# Reading the interface between a minibinder and a LuxR family regulator

A glycine sits in a helix at the center of this binding site. With no side chain of its own, it leaves a low spot among the isoleucines, leucines and methionine around it, while neighboring loops add lysines and an arginine. The site belongs to a LuxR family transcriptional regulator from Flavobacteriales, and the binder is a helical miniprotein of 66 residues.

Target sequence: MENILDIVIIDDHNIIIEGLEMLLSFEKNVRILKTYNDAYDFLGDLRGQKLLPKILLMDLMMPTINGLDASKIIKKEFPEIRIIILSMNCEPKVIYELIEKIEVEGYLSKKISRTELYTALNEVNKGYVHLSEEAQQALNCFREKIISYPEIKLSCREKEIVDLMINGFSNREISAKLFISESTVETHRKNIYRKTEAHSIPKLIQIVNDLNLLQTI

Starting binder sequence: MSEEERKFKLFLYYPFSQVDDPEEFLEYLEFYKNLIPEYKKYYEELKEISKEENYKEILKKEIEKI

Structure prediction before any mutation:
Amino acid sequence: MENILDIVIIDDHNIIIEGLEMLLSFEKNVRILKTYNDAYDFLGDLRGQKLLPKILLMDLMMPTINGLDASKIIKKEFPEIRIIILSMNCEPKVIYELIEKIEVEGYLSKKISRTELYTALNEVNKGYVHLSEEAQQALNCFREKIISYPEIKLSCREKEIVDLMINGFSNREISAKLFISESTVETHRKNIYRKTEAHSIPKLIQIVNDLNLLQTI
Amino acid sequence: MSEEERKFKLFLYYPFSQVDDPEEFLEYLEFYKNLIPEYKKYYEELKEISKEENYKEILKKEIEKI
């Protein structure tokens, strides 16, 4: 027996945790240090130095702190922890954010087999990134979607204005918040519409979301 | 049935008796079936039970028989 792989499982549904515990009980070289229904409680134990897993197996859709936000915090404060997201859904832009921006080490559909879960744990333990086939296909589709848009380069000021526009602020309100004239705001709005090829706020929201134009990392 | 099989059936049926949303029931069932494929007949039985509006009551009665 080589090294024991210490993991933590976070999922707000006990039925998922119980299934994973049963499966992993057959593996002599994997040890579940603790399970959590809430990432907040896990972060508390990490900060209190009560445990330190090598791999965190974490659900994406959770109340309070979701798996995406929890991943950002953990990567910042405890970068040695490797994160595998386990999710019912493979939303392309979320996977892109997790893999390309946050740099989690794995993303698995909850439709995977026992063999795929073991493979993922082993590969991530060795320092590789592992995506289930569905997650990889979703990521590839999103990359192709990004390529199909024109290259959109918004200035820092234009990003600030886009954020205020999609949140419903008027030119006057934007002018007041950014300390620029309403005429300057209107010029920026026209440039934003030209650059994005949006002709309405709903279309602008769609493009901003599809391309993550306001990501502040 | 063997003691091992009885324990597995109880392990499986009890958590599913607590699931309120039938769509989530089916998602969890697929998750379990893919990870722990042993005793396939119980997954098929659970799937049929989930089609009934009163599936939680049916499961409680089945658990009592175990």

Every structure and binding outcome here comes from prediction, and nothing has been measured. Each trial makes one or more substitutions in the incumbent, meaning the best design so far, and is judged against it. The starting binder approaches the target mainly through its second helix, with further contacts from its first helix and from the loop after the second.

## 1. F to A at position 31

Binder F31, in the second helix, rests against target I16, L20 and K110. Replacing it with alanine is computed to be strongly unfavorable, and the starting design remains the incumbent. The variant has no reliable predicted placement on the target. A methyl group probably cannot cover the nonpolar surface that the ring occupies.

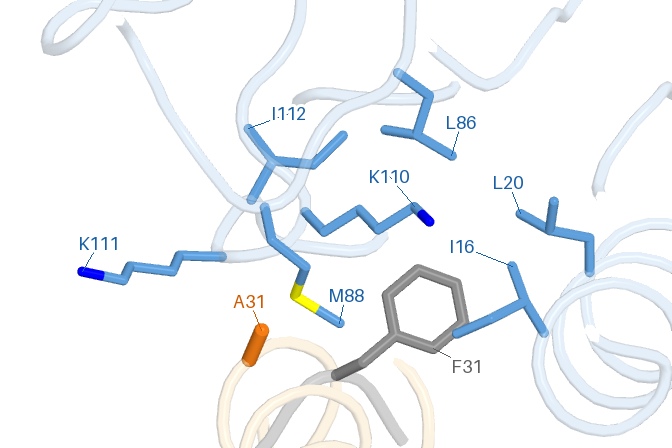
F to A at binder position 31, overlaid on the earlier pose near target I16, L20 and K110, with the old side chain gray, the new one orange and target residues blue. Here and below, any dashes link polar atoms that lie close in one sampled model; the text counts only contacts that most of the models share.

## 2. Y to F at position 28

Binder Y28, about a turn earlier in the same helix, hydrogen bonds to target H13 and lies against H13, I15 and I16. The change to phenylalanine is computed to be roughly neutral, so the incumbent stays.

F28 loses the hydrogen bond but touches the same residues, and binder F8 picks up a contact with target M22. The hydroxyl appears dispensable, perhaps because bonding to histidine offers little advantage over bonding to water.

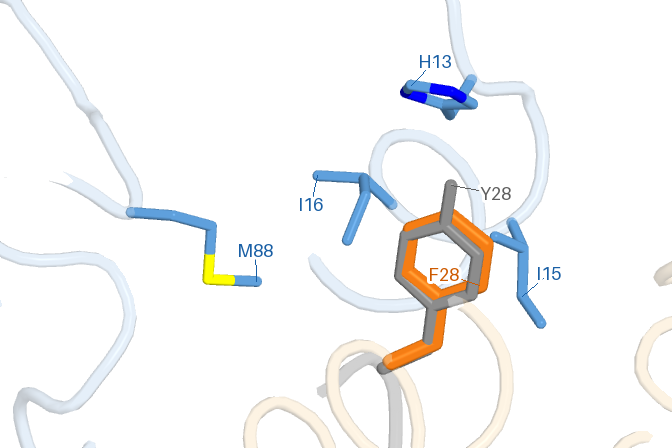
Y to F at binder position 28, with target H13, I15 and I16.

## 3. Y to W at position 32

Binder Y32, also in the second helix, lies over target I15 and the central glycine, G19, and hydrogen bonds to the target backbone there. Tryptophan in its place is computed to be highly unfavorable and is not kept. No dependable binding arrangement emerges. The larger ring may fit poorly so close to the backbone, and it cannot put a polar group where tyrosine holds its hydroxyl.

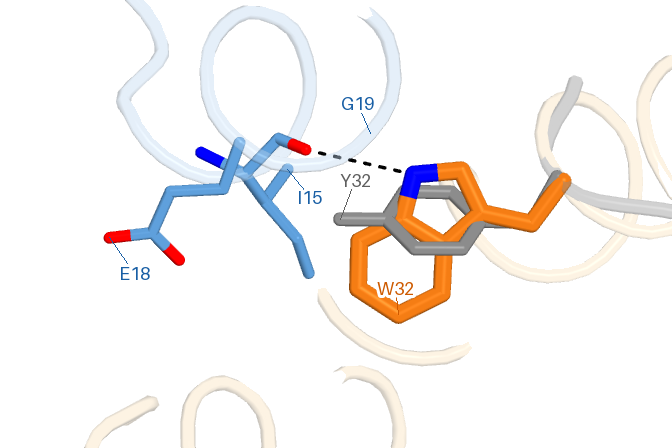
Y to W at binder position 32, with target I15, E18 and G19.

## 4. F to N at position 31 and Y to F at position 32

These substitutions alter neighbors: binder F31, which meets target I16, L20 and K110, and binder Y32, which meets I15 and G19. Together they are computed to be strongly unfavorable, and the incumbent stands.

The prediction cannot place this variant with confidence. Asparagine brings a small polar group to a greasy patch, while phenylalanine lacks the hydroxyl for bonding to the backbone. Either could be responsible, so the trial does not tell us how F32 would fare alone.

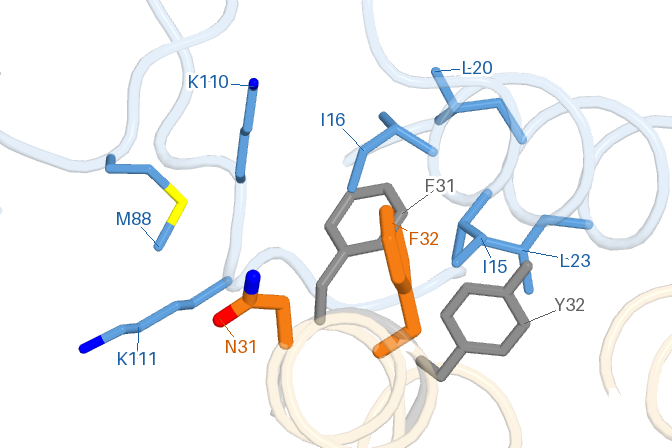
F to N at binder position 31 and Y to F at position 32, with target I15, I16, L20 and K110.

## 5. E to V at position 27 and N to I at position 34

In the second helix, binder E27 only grazes target M88. Binder N34 touches target K111, hydrogen bonds to its backbone, and shares a backbone-to-backbone hydrogen bond with R114. The pair of substitutions is computed to be unfavorable by a wide margin and is dropped.

V27 still just brushes M88. I34 keeps contact with K111, but the hydrogen bonds at this position disappear, as does the one from binder L35 to target R114. A new contact between binder P15 and target E18 evidently does not compensate. Lost polar anchoring is a plausible cause, although the substitutions are not tested separately.

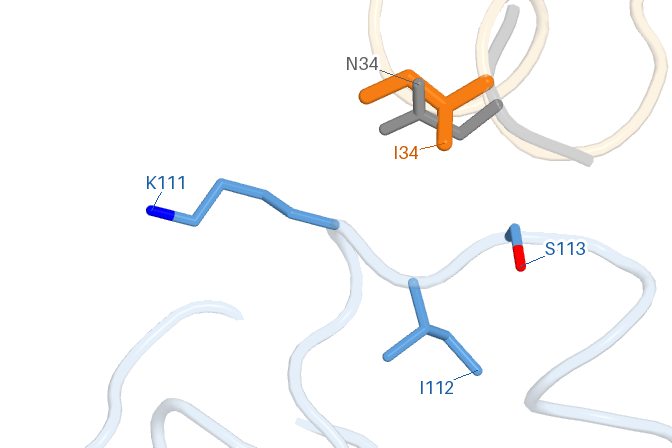
N to I at binder position 34, with target K111, I112 and S113.

## 6. E to K at position 38 and Y to A at position 39

Both positions lie in the loop after the second helix. Binder E38 forms a salt bridge with target R114, whereas Y39 has no consistent target contact. This combination is computed to be very unfavorable, leaving the incumbent in place.

The variant's position on the target becomes uncertain. Lysine may repel the arginine that glutamate attracts, and removing the tyrosine ring could also loosen the binder's own structure.

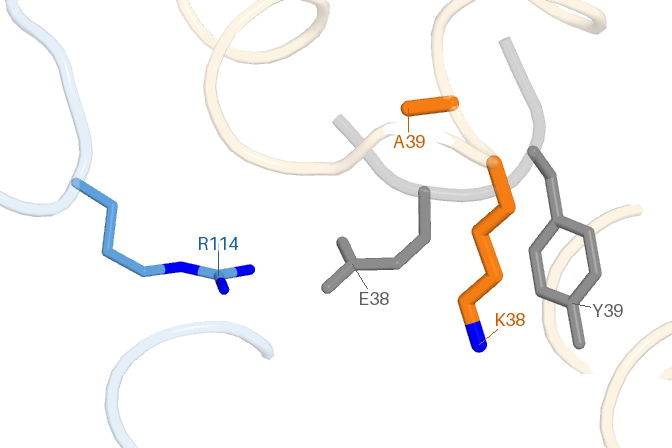
E to K at binder position 38 and Y to A at position 39, overlaid on the earlier pose near target R114.

## 7. F to M at position 16 and Y to L at position 32

Binder F16 reaches target I15 from the first helix, and binder Y32 meets I15 and G19 from the second. Exchanging both rings for aliphatic side chains is computed to be strongly unfavorable, and neither change is carried forward.

No convincing complex is predicted. The new residues are hydrophobic but lack flat faces to lay against I15, and leucine cannot replace the tyrosine's hydrogen bonding. How the loss divides between them is unknown.

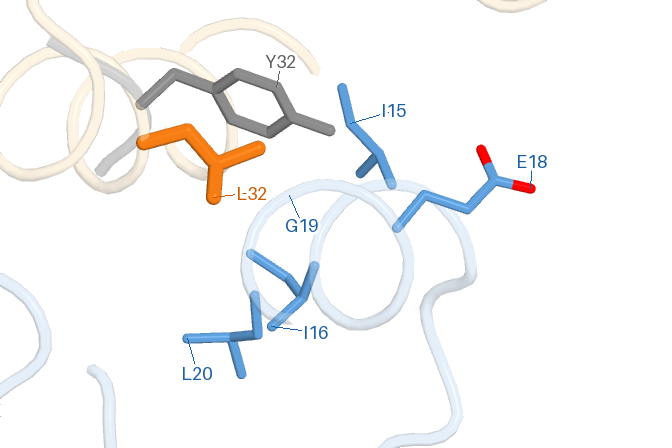
Y to L at binder position 32, with target I15, I16 and G19.

## 8. E to S at position 38

Here binder E38, the salt bridge partner of target R114, changes on its own. Serine is computed to be far less favorable, so glutamate stays.

The model no longer settles on a trustworthy pose. Serine is short and uncharged, so a large loss can occur without introducing a repelling charge. Read alongside trial 6, this suggests that the attraction to R114 itself matters.

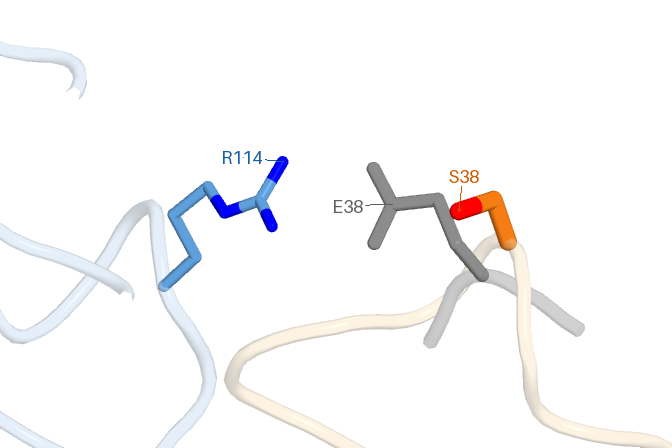
E to S at binder position 38, overlaid on the earlier pose near target R114.

## 9. Y to V at position 28

The incumbent still has Y28 against target H13, I15 and I16. With valine there, the design is computed to be markedly unfavorable and is set aside. Its docking is unresolved. Since phenylalanine manages without the hydroxyl, the likelier problem is the missing ring: valine has much less reach and is also less suited to a helix.

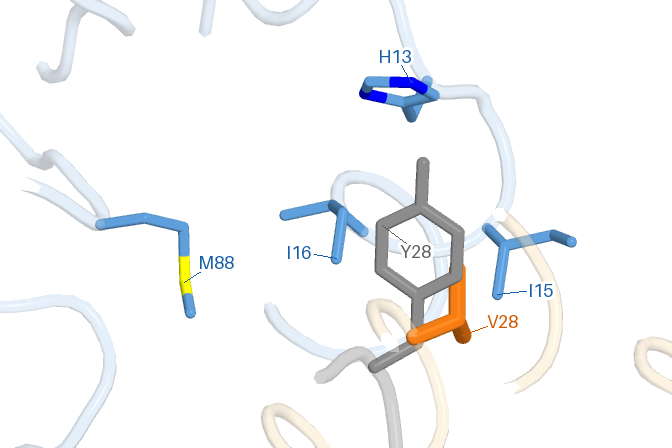
Y to V at binder position 28, with target H13, I15 and I16.

## 10. Y to M at position 28

Methionine offers a long, flexible replacement for binder Y28 at the same patch of target H13, I15 and I16. It is computed to be strongly unfavorable, and the incumbent is retained.

Again there is no credible placement. Length and hydrophobicity seem insufficient, and the variants at this position together point to a need for a broad, rigid aromatic face.

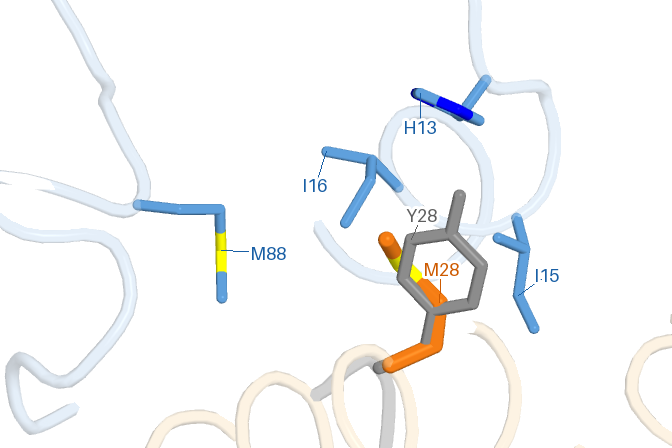
Y to M at binder position 28, with target H13, I15 and I16.

## 11. L to Q at position 35

At the end of the second helix, binder L35 touches target L23 and hydrogen bonds through its backbone to R114. The glutamine variant is computed to be very unfavorable and goes no further. It yields no well-defined complex. Glutamine has the same backbone groups, so the likely difficulty is its polar side chain, a poor partner for L23.

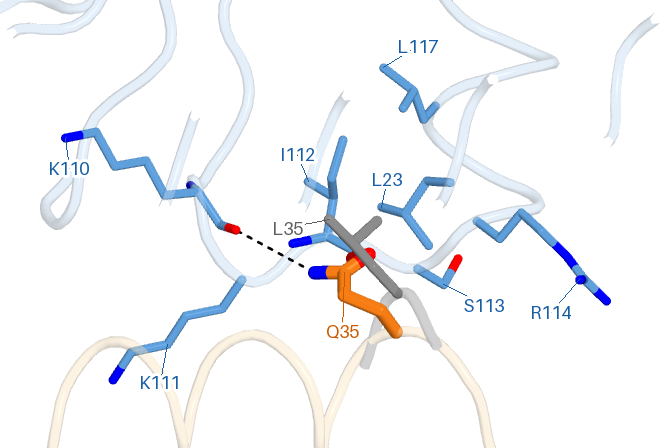
L to Q at binder position 35, with target L23, I112 and R114.

## 12. L to M at position 35

This substitution keeps a nonpolar side chain where binder L35 meets target L23, beside the backbone bond to R114. The change is computed to be heavily unfavorable, and leucine remains.

The binding pose cannot be assigned reliably. Polarity alone therefore cannot explain this position's sensitivity. Glutamine and methionine both lack leucine's compact, branched shape, which may be what seats this end of the helix.

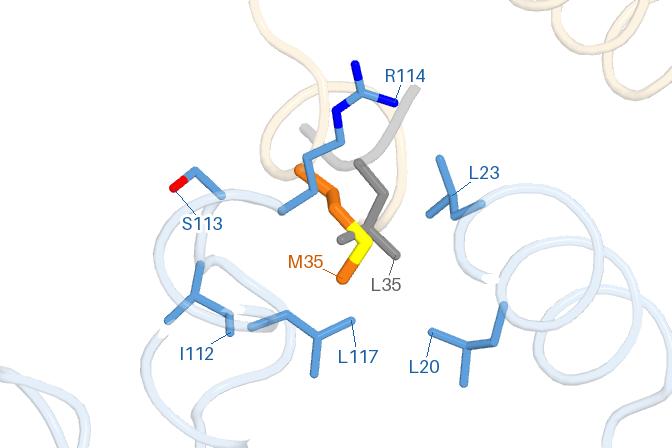
L to M at binder position 35, with target L20, L23 and R114.

## 13. Y to F at position 28 and I to F at position 36

Binder Y28 contacts target H13, I15 and I16, while binder I36, just past the second helix, touches target M22. Placing phenylalanine at both is computed to be favorable, and this design becomes the incumbent.

F28 keeps the ring contacts without the hydrogen bond to H13. F36 reaches target L23 as well as M22, and binder L35 now leans against target R114. Because the change at 28 alone is about neutral in trial 2, the gain probably comes from F36 covering more hydrophobic surface.

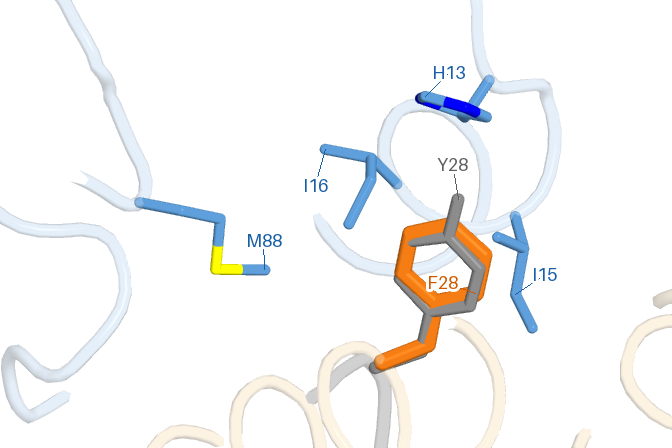
Y to F at binder position 28, with target H13, I15 and I16.

## 14. F to T at position 36

The newly installed binder F36 spans target M22 and L23. A threonine here is computed to be strongly unfavorable, so F36 is kept.

T36 leaves both residues and only skims target R114, and binder L35 loses its backbone hydrogen bond to that arginine. The order of phenylalanine, then isoleucine, then threonine is consistent with a preference for nonpolar bulk, which may also steady the neighboring backbone.

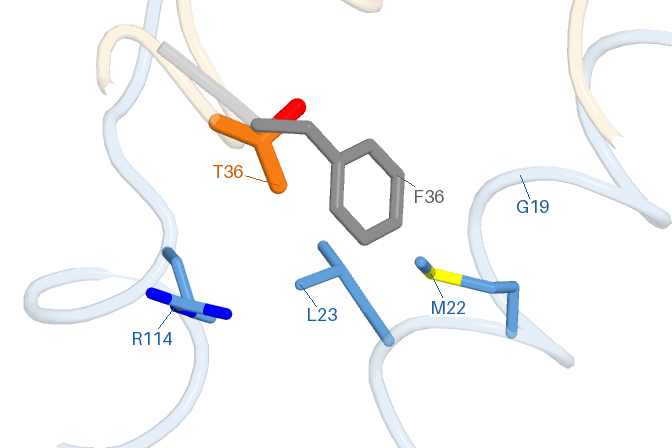
F to T at binder position 36, with target M22, L23 and R114.

## 15. F to L at position 31

Leucine is a fairly conservative replacement for binder F31, which sits against target I16, L20 and K110. It is computed to be unfavorable by a large margin, and the incumbent is unchanged. The variant lacks a secure predicted pose. As with alanine and asparagine, the side chain may be too small or the wrong shape to stand in for the ring.

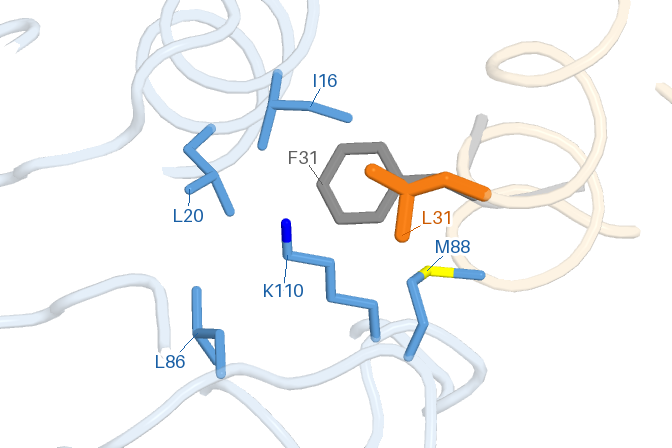
F to L at binder position 31, with target I16, L20 and K110.

## 16. Y to F at position 42

Binder Y42 lies in the third helix and makes no persistent contact with the target. Removing its hydroxyl is computed to be favorable, and the variant takes over as incumbent.

F42 also stays off the target, so interface contacts do not explain the gain. Better packing within the binder is one possibility.

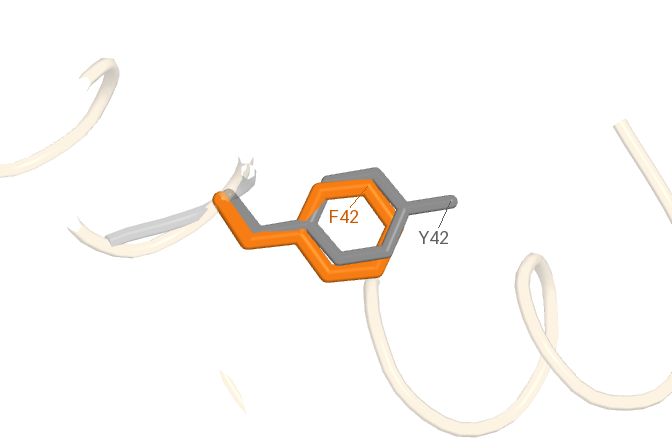
Y to F at binder position 42, with no target residue close enough to draw.

## 17. K to P at position 41

Binder K41, near the start of the third helix, has no steady partner on the target. Proline at this position is computed to be favorable and is carried forward.

P41 forms no lasting target contact either, leaving the cause uncertain. Proline is often tolerated in a helix's first turn, and its restricted backbone might help organize the preceding loop, which carries F36 and E38.

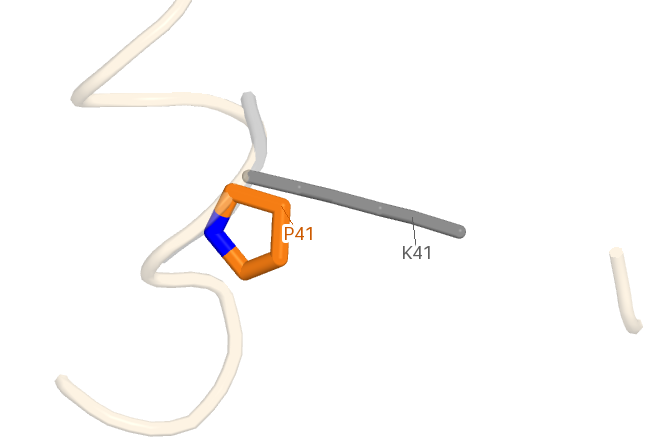
K to P at binder position 41, with no target residue near enough to show.

## The final design

The best design is the incumbent after trial 17, carrying F28, F36, P41 and F42. It is computed to be far more favorable than the starting binder, and its interface is predicted with confidence.

Final binder sequence: MSEEERKFKLFLYYPFSQVDDPEEFLEFLEFYKNLFPEYKPFYEELKEISKEENYKEILKKEIEKI

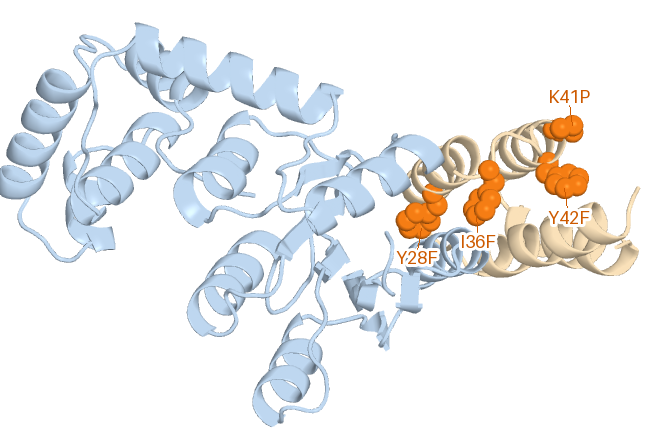
The whole final complex, with the target pale blue, the binder pale orange and the side chains that differ from the start as orange spheres.

## What this target wants from a binder

The predictions favor aromatic rings over the target's hydrophobic patch. Binder position 28 accepts phenylalanine or tyrosine against H13, I15 and I16. Position 31 prefers phenylalanine against I16, L20 and K110, and position 36 does best with phenylalanine, which in the final model covers G19, M22 and L23. Tyrosine at 32 fits over I15 and G19 and bonds to the backbone, although only tryptophan is tested alone as an alternative. Binder F11, P15 and F16 add contacts from the first helix, but their individual contributions are untested.

Near the target's K111 and R114, the models favor leucine at binder position 35, touching L23 and R114, and glutamate at 38 for the salt bridge. Asparagine at 34, bonded to the K111 backbone, also looks worth keeping, on less direct evidence. Away from the interface, P41 and F42 are predicted to help.

The predictions argue against replacing the rings at 28 and 31 with aliphatic side chains, enlarging Y32, putting small or polar residues at the hydrophobic contacts, or removing the negative charge at 38. Even methionine for leucine at 35 is disfavored, which suggests that this site selects for shape as well as hydrophobicity.